Notebook: single substitutions in a nanobody against Streptomyces acyl carrier protein

Target, acyl carrier protein from Streptomyces (possibly one domain of it): MTSSAAPLTTTEGIQTWLRARVSHYVNIPVEQIRIDVRLTDYGMDSLAALTFSGEIEDEYGIEVPATMAWDHPTIVAISVLLRRRIDDAATAS
Starting nanobody (VHH): QVQLVESGGGLVQAGGSLRLSCAASGFTSTTGIRYWYRQAPGKEREWVAAIRLSDGVAEYADSVKGRFTISRDNAKNTVYLQMNSLKPEDTAVYYCYVPRRGNYWGQGTQVTVSA

This is the structural model for those sequences.
């Protein structure tokens, strides 16, 4: 069992974590995962996409749409969404 | 004080049905994702189904799609796996899993499907 530290919420930290998770789901080495390539081009299917969205919610403590990977099809686009949701959560009471 | 408790396993003939439950305590009951995995003798654990607690959207492994249904009751912090049209290949220990902070697994419930 591996405990994880609180996630880095910088854009670079988010993108690094997202690359690692996409690498896992599509079984491609993380160093080959580009942030500007569509996840479906790596072969990500609907089960992996739903699971990915739930892992994001668990990791960052935010809500994201179930359609996240279709509406925001690259790691770059997802990271923009996540930064916005994290910022919104930090200013909500 | 985190706990996942599976129940509902048993012996059933091929073509039959079972409903598994996973009761959770020490987790939020309205957000996050819950998983069912299974492990057959001599095999690696494999992913069966997942459900998002916030909206109930679910996904399934191809091998169980159309036969298994995952659902949740957030008021009871419980998820279910309805297993229909069971095959001997479904014989396994079924685990509830929550990945957040510590990768929590239940102790599992045995499902045995006889020919």
């Amino acid at each position: 069992m591996t405990s994880s530290a609180a996630p880095l919420t910088t854009t670079e930290g988010i993108q690094t974590w997202l690359r690692a998770r996409v690498s896992h789901y599509v079984n491609i080495p993380v160093e080959q995962i580009r942030i500007d390539v569509r996840l479906t081009d790596y072969g990500m299917d609907s089960l992996a996409a739903l699971t990915f969205s739930g892992e994001i919610e668990d990791e960052y403590g935010i809500e994201v749409p179930a359609t996240m990977a279709w509406d925001h099809p690259t790691i770059v686009a997802i990271s923009v969404l996540l930064r916005r949701r994290i910022d919104d959560a930090a200013t909500a009471s | 004080q985190v706990q996942l408790v599976e129940s509902g396993g048993g012996l059933v003939q091929a073509g039959g049905s079972l409903r598994l439950s996973c009761a959770a305590s020490g987790f939020t009951s309205t957000t996050g994702i819950r998983y069912w995995y299974r492990q057959a003798p001599g095999k690696e654990r494999e992913w069966v189904a997942a459900i998002r607690l916030s909206d109930g959207v679910a996904e399934y492994a191809d091998s169980v799609k159309g036969r298994f249904t995952i659902s949740r009751d957030n008021a009871k912090n419980t998820v279910y796996l309805q297993m229909n049209s069971l095959k001997p290949e479904d014989t396994a220990v079924y685990y509830c899993y929550v990945p957040r902070r510590g990768n929590y697994w239940g102790q599992g419930t045995q499902v045995t499907v006889s020919a």

Residues are numbered sequentially along each chain as shown, not by an antibody scheme. The structures and binding outcomes in these notes all come from computation; none has been measured at the bench.

The site lies mainly on a helix of the target, with a neighboring loop beside it. It pairs a greasy patch (Leu47, Leu50, Ala66) with a strongly acidic edge (Glu55, Glu57, Asp58, Glu59, Glu63). Ser46, at one end, is the serine that carries the phosphopantetheine arm in acyl carrier proteins. In the starting model, the binder's CDR1 places Ile33 against target Gly54 and Tyr35 against target Thr51. In CDR2, binder Arg52 forms a salt bridge with target Glu57, hydrogen-bonds to Ser53 and to the backbone of Val64, and lies against Leu50 and Ala66. Binder Val57 touches target Leu50, while binder Glu59 hydrogen-bonds to Ser46 and rests along Leu47 and Leu50. In CDR3, binder Arg100 sits against target Asp58.

1. Round 1 is Arg52Asn, in CDR2. The predicted verdict on Arg52Asn is reduced binding, so the starting design remains the baseline. Arg52 had joined the acidic edge to the greasy patch through its salt bridge with target Glu57, its hydrogen bonds to Ser53 and the Val64 backbone, and its contact with Leu50 and Ala66. The model finds no dependable placement for Asn52. A likely reason is that asparagine is shorter and uncharged, so it cannot replace the salt bridge.

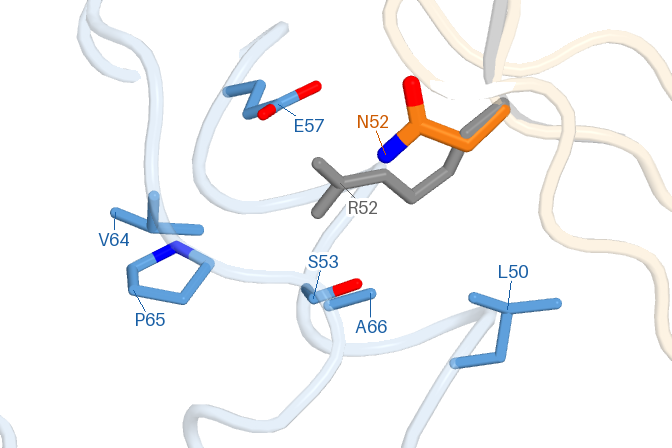
Close-up of Arg52Asn laid onto the earlier design's pose, with the old side chain gray, the new one orange and target residues, including Ser53, Glu57 and Val64, blue. Each close-up shows one of several predicted models, with close polar atoms joined by dashes; some don't hold up in repeat predictions, and the text doesn't count them.

2. Round 2 is Arg100Ser, in CDR3. The predicted outcome of Arg100Ser for engagement of the target is no clear change, and the baseline stays. Arg100 had rested against target Asp58; Ser100 makes no lasting contact. The arginine's charge suits an acidic neighbor on paper, but this contact apparently contributes little here.

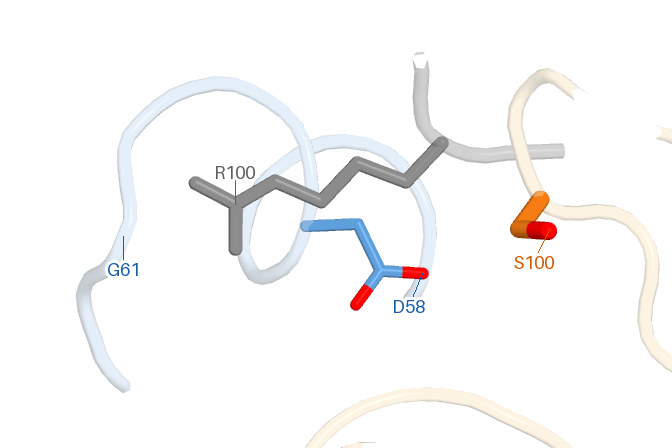
Close-up of Arg100Ser, with target Asp58 and Gly61 drawn.

3. Round 3 is Pro99Tyr, in CDR3. The sequence containing Pro99Tyr is predicted to bound the target more tightly, and it becomes the new baseline. Pro99 had only grazed target Asp58; Tyr99 lies lightly near Arg21 and Glu55 instead. Elsewhere, binder Tyr35 moves its contact from target Thr51 to Leu47, and Arg100 loses its contact with Asp58. The larger aromatic side chain may reach more of the target, though such light contacts explain the gain only in part.

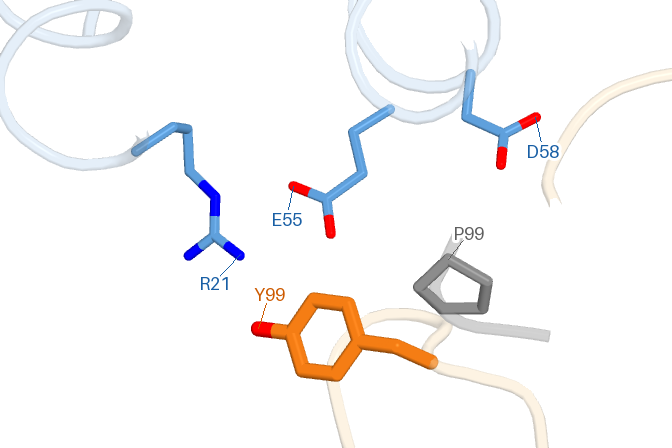
Close-up of Pro99Tyr, with target Arg21, Glu55 and Asp58 drawn.

4. Round 4 is Gly32Tyr, in CDR1. The binding call for Gly32Tyr against the target is a predicted loss, and the Pro99Tyr design remains the baseline. Gly32 sits lightly beside target Gly54 and Asp58; Tyr32 keeps only a slight touch on Asp58. The much larger side chain gains no new partner, so its bulk is probably a cost at this close approach.

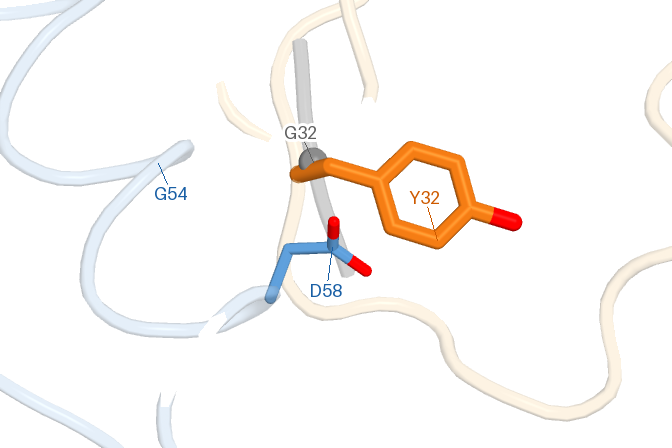
Close-up of Gly32Tyr, with target Gly54 and Asp58 drawn.

5. Round 5 is Ile33Phe, in CDR1. The predicted verdict on Ile33Phe is strongly reduced binding, and the baseline holds. In the current baseline, Ile33 nestles against target Leu50, Thr51 and Gly54. Phe33 is also nonpolar, yet the model cannot place it reliably. Since greasiness is kept, the larger aromatic ring is the likelier problem.

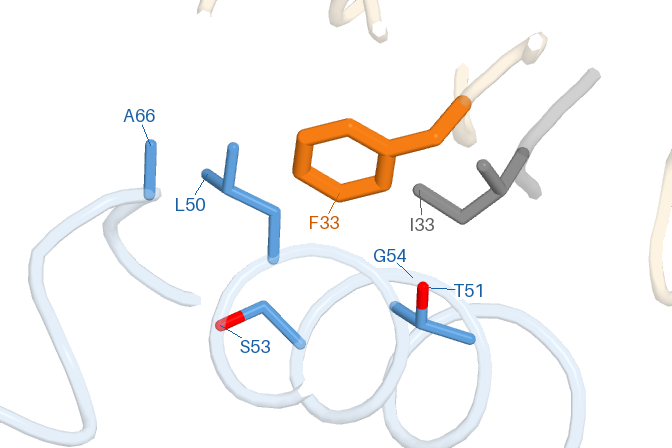
Close-up of Ile33Phe, with target Leu50, Thr51, Ser53, Gly54 and Ala66 drawn.

6. Round 6 is Tyr35His, in CDR1. The predicted outcome of Tyr35His for engagement of the target is a large improvement, and the design carrying both Pro99Tyr and Tyr35His becomes the baseline. Tyr35 had touched target Leu47 and hydrogen-bonded to Thr51; His35 simply rests against Thr51. Around it, binder Arg34 gains a salt bridge with target Asp58, the Gly32 backbone gains a hydrogen bond to Glu57, and Thr31 trades its hydrogen bond to Asp58 for contact with Glu57. Binder Glu59 gives up its contact and hydrogen bond with Ser46. The smaller ring may let CDR1 settle closer to the acidic edge.

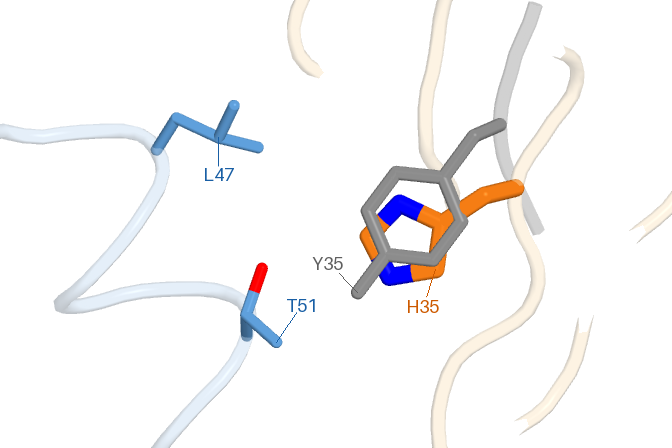
Close-up of Tyr35His, with target Leu47 and Thr51 drawn.

7. Round 7 is Ile33Asn, in CDR1. The sequence containing Ile33Asn is predicted to bind the target more loosely, and the baseline is kept. Ile33 covers target Leu50, Thr51 and Gly54, and its backbone hydrogen-bonds to Asp58. Asn33 keeps Thr51 and Gly54, adding a hydrogen bond to the Thr51 backbone, but loses Leu50 and the bond to Asp58. Binder Arg34 and Arg100 also lose their contacts with Asp58, while Glu59 regains Ser46 and touches Leu47. A polar amide is probably a poor substitute for a nonpolar side chain beside Leu50.

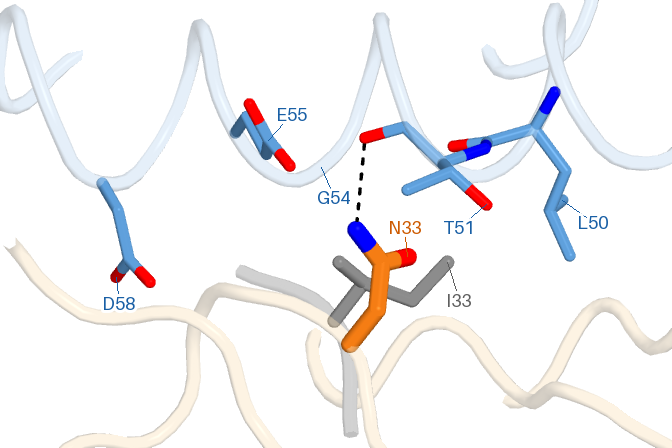
Close-up of Ile33Asn, with target Leu50, Thr51, Gly54, Glu55 and Asp58 drawn.

8. Round 8 is Ile33Ser, in CDR1. The binding call for Ile33Ser against the target is no clear change by prediction, so the baseline stands. Ser33 makes only faint contact with target Leu50, Thr51 and Gly54, and the backbone hydrogen bond from this position to Asp58 disappears. Binder Arg34 loses its salt bridge with Asp58, Val57 loses Leu50, and the Gly32 backbone bond shifts from Glu57 to Asp58. In return, binder Thr31 hydrogen-bonds to Asp58 and Glu59 to Ser46. These new bonds may offset the losses, helped by serine being small enough to fit.

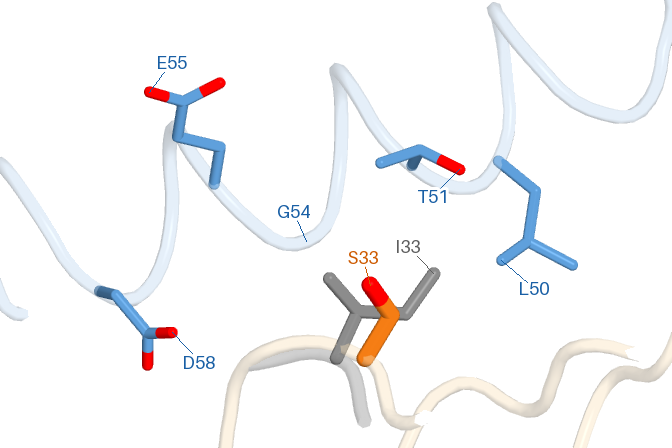
Close-up of Ile33Ser, with target Leu50, Thr51, Gly54, Glu55 and Asp58 drawn.

9. Round 9 is Ala58Val, in CDR2. The predicted verdict on Ala58Val is essentially unchanged binding, and the baseline stays. Both Ala58 and Val58 come only lightly near target Leu50. The slightly larger nonpolar side chain brings no firmer contact, which fits the flat result.

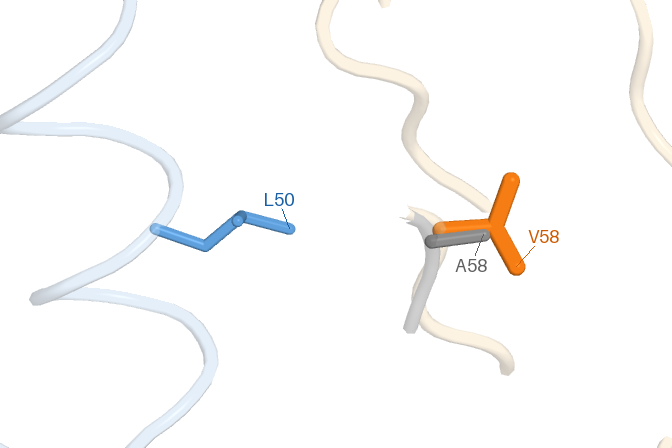
Close-up of Ala58Val, with target Leu50 drawn.

10. Round 10 is Ile33Lys, in CDR1. The predicted outcome of Ile33Lys for engagement of the target is a large loss, and the baseline is retained. Lys33 forms a salt bridge with target Glu57 and a hydrogen bond to the Val64 backbone, but the whole binder sits in a different pose. The contacts of Ile33 with Leu50, Thr51 and Gly54 are gone. The positive charge probably draws this position toward the acidic edge at the expense of the original fit.

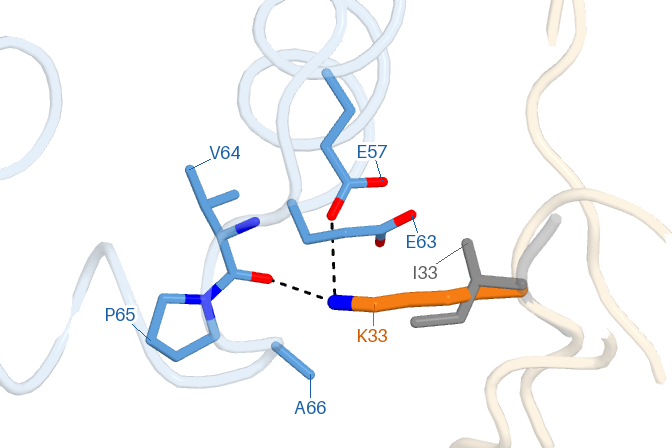
Close-up of Ile33Lys, with the old binder laid onto the new pose and target Glu57, Glu63, Val64, Pro65 and Ala66 drawn.

11. Round 11 is Ser54Pro, in CDR2. The sequence containing Ser54Pro is predicted to bind the target much more loosely, and the baseline does not move. Ser54 hydrogen-bonds to target Glu57; Pro54 has no dependable placement in the model. Proline lacks the serine's hydroxyl and is more rigid, and either difference could contribute.

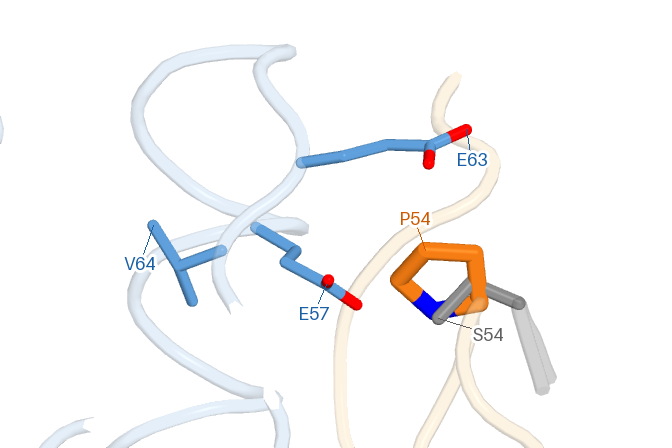
Close-up of Ser54Pro laid onto the earlier design's pose, with target Glu57, Glu63 and Val64 drawn.

12. Round 12 is Thr31Val, in CDR1. The binding call for Thr31Val against the target is a predicted gain, and the design with Pro99Tyr, Tyr35His and Thr31Val becomes the baseline. Thr31 and Val31 both lie against target Glu57 and Glu63. Elsewhere, the backbone of binder Arg101 gains a hydrogen bond to target Glu59, while Ser54 loses its bond to Glu57. Valine is close to threonine in size but less polar, which may help, though the contacts do not settle the cause.

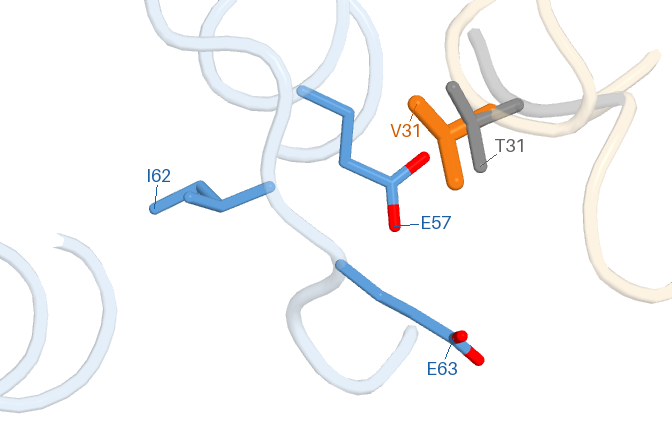
Close-up of Thr31Val, with target Glu57, Ile62 and Glu63 drawn.

13. Round 13 is Val57Tyr, in CDR2. The predicted verdict on Val57Tyr is reduced binding, and the baseline remains. Val57 and Tyr57 both contact target Leu50, so the listed contacts do not explain the drop. The extra bulk of tyrosine may fit poorly beside Leu50.

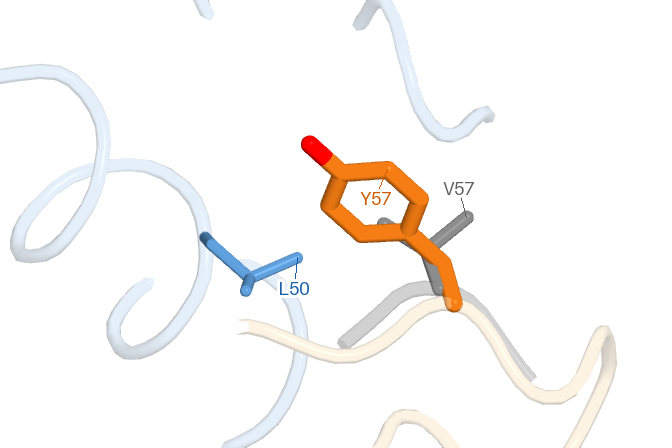
Close-up of Val57Tyr, with target Leu50 drawn.

14. Round 14 is Val31Ile, in CDR1. The predicted outcome of Val31Ile for engagement of the target is no clear change, and Val31 stays in the baseline. Ile31 keeps target Glu57 and Glu63 and also reaches Gly61 and Ile62. The added nonpolar surface touches more of the target without a predicted benefit, so valine may already be large enough.

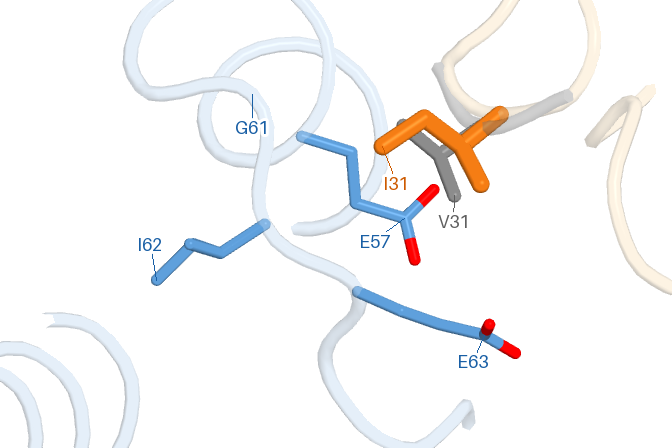
Close-up of Val31Ile, with target Glu57, Gly61, Ile62 and Glu63 drawn.

15. Round 15 is Ala58Thr, in CDR2. The sequence containing Ala58Thr is predicted to bind the target with about the same tightness, and the baseline is unchanged. Thr58, like Ala58, is only marginally near target Leu50. Binder Arg101 gains contact with target Ala5, with no evident benefit. Position 58 is probably too far out for a modest change in size or polarity to matter.

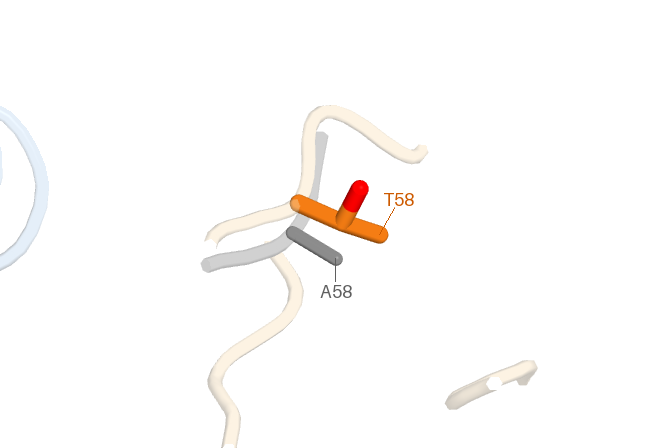
Close-up of Ala58Thr, with no target residue near enough to be drawn.

16. Round 16 is Ile33His, in CDR1. The binding call for Ile33His against the target is a large predicted loss, and the baseline stays. Ile33 supplies contact with target Leu50, Thr51 and Gly54 plus a backbone hydrogen bond to Asp58; His33 cannot be placed reliably. A polar aromatic ring is probably unsuited to this snug, partly greasy spot.

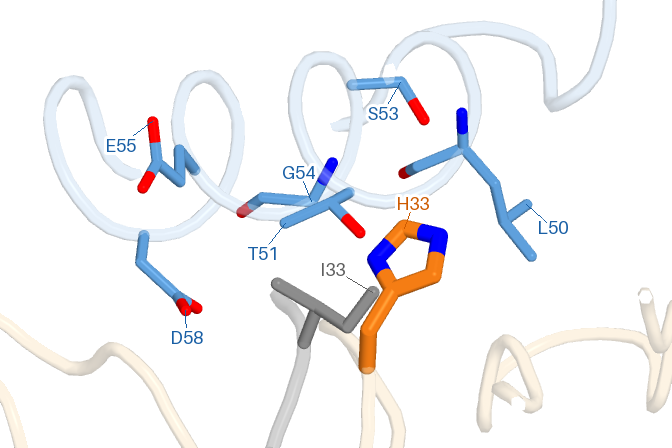
Close-up of Ile33His, with target Leu50, Thr51, Ser53, Gly54, Glu55 and Asp58 drawn.

17. Round 17 is Glu59Tyr, in CDR2. The predicted verdict on Glu59Tyr is strongly reduced binding, and the baseline is kept. Glu59 lies along target Leu47 and Leu50; Tyr59 retains Leu50 but loses Leu47, and neighboring binder Val57 loses its own contact with Leu50. The bulky ring may crowd this side of the patch, although the lost contacts look modest for so large a drop.

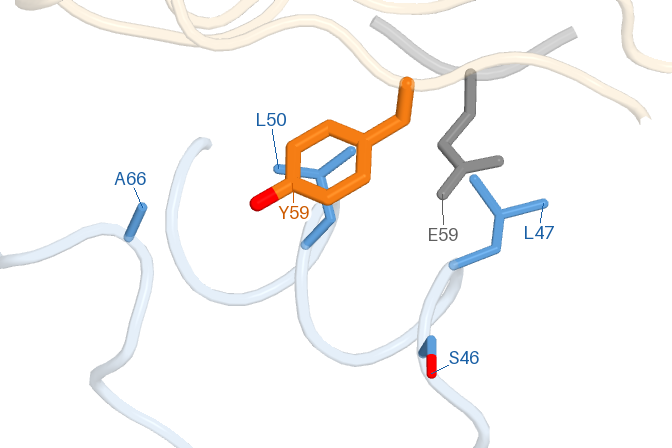
Close-up of Glu59Tyr, with target Ser46, Leu47, Leu50 and Ala66 drawn.

18. Round 18 is Gly32Lys, in CDR1. The predicted outcome of Gly32Lys for engagement of the target is a large loss, and the baseline stands. The Gly32 backbone hydrogen-bonds to target Glu57; in Lys32 that bond shifts to Asp58, which the residue also touches. Binder Val31 loses Glu57 and Glu63, and the Ile33 backbone loses its bond to Asp58. Arg52 reaches Gly54, Ser54 bonds to Glu57 and Val57 touches Ala66, but these do not compensate. Lysine's charge suits the acidic edge, so its size is the likelier fault.

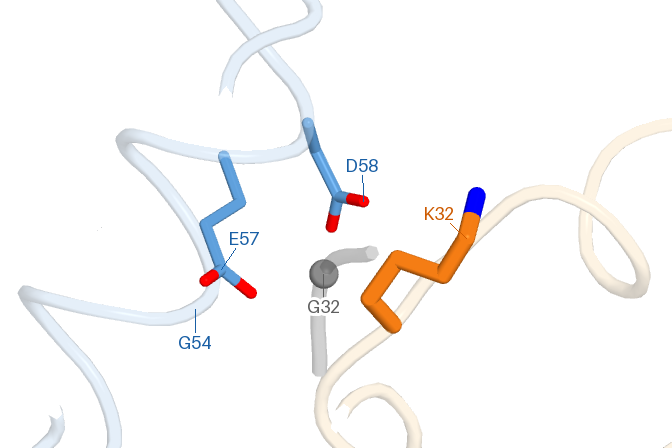
Close-up of Gly32Lys, with target Gly54, Glu57 and Asp58 drawn.

The best design overall is the one from round 12, carrying Thr31Val, Tyr35His and Pro99Tyr. It is predicted to bind far better than the starting design, and its modelled interface is confident.

Final nanobody: QVQLVESGGGLVQAGGSLRLSCAASGFTSTVGIRHWYRQAPGKEREWVAAIRLSDGVAEYADSVKGRFTISRDNAKNTVYLQMNSLKPEDTAVYYCYVYRRGNYWGQGTQVTVSA

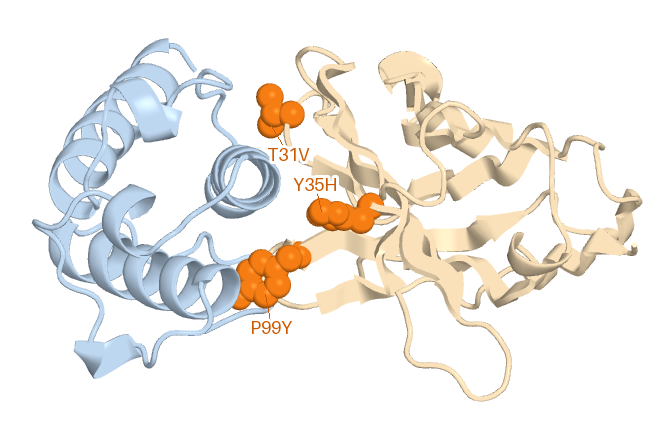
The whole final complex, with the target pale blue, the binder pale orange and the side chains that differ from the start shown as orange spheres.

What this target wants, as far as the predictions go, is a close-fitting CDR1 and an arginine anchor in CDR2. Arg52 is that anchor: it pairs with target Glu57 and also reaches Ser53, the Val64 backbone, Leu50 and Ala66. The one replacement tried, a shorter neutral asparagine, is predicted to weaken binding.

In CDR1, position 32 favors glycine, since both tyrosine and lysine are predicted to cost binding. Position 33 favors a compact side chain: isoleucine serves well and serine is about equal, while asparagine, phenylalanine, histidine and lysine all fare worse. Position 35 favors histidine over tyrosine, and position 31 favors valine over threonine, with isoleucine no better than valine.

In CDR2, the predictions favor valine at 57 and glutamate at 59 over tyrosine, and serine at 54 over proline. Position 58 accepts alanine, valine or threonine alike. In CDR3, tyrosine at 99 is favored over proline, and in the final model it lies against target Trp17, Arg21 and Glu55. Arg100 looked dispensable when tested in the starting design, but it was not retested later.

The main things to avoid are bulk at positions 32 and 33 and the assumption that any positive charge near the acidic edge will help. Lysine found acidic partners at both positions and was still predicted to bind far worse. On this evidence, a charge is useful where it fits, as at Arg52, and preserving the close fit of the loops matters more than adding another contact.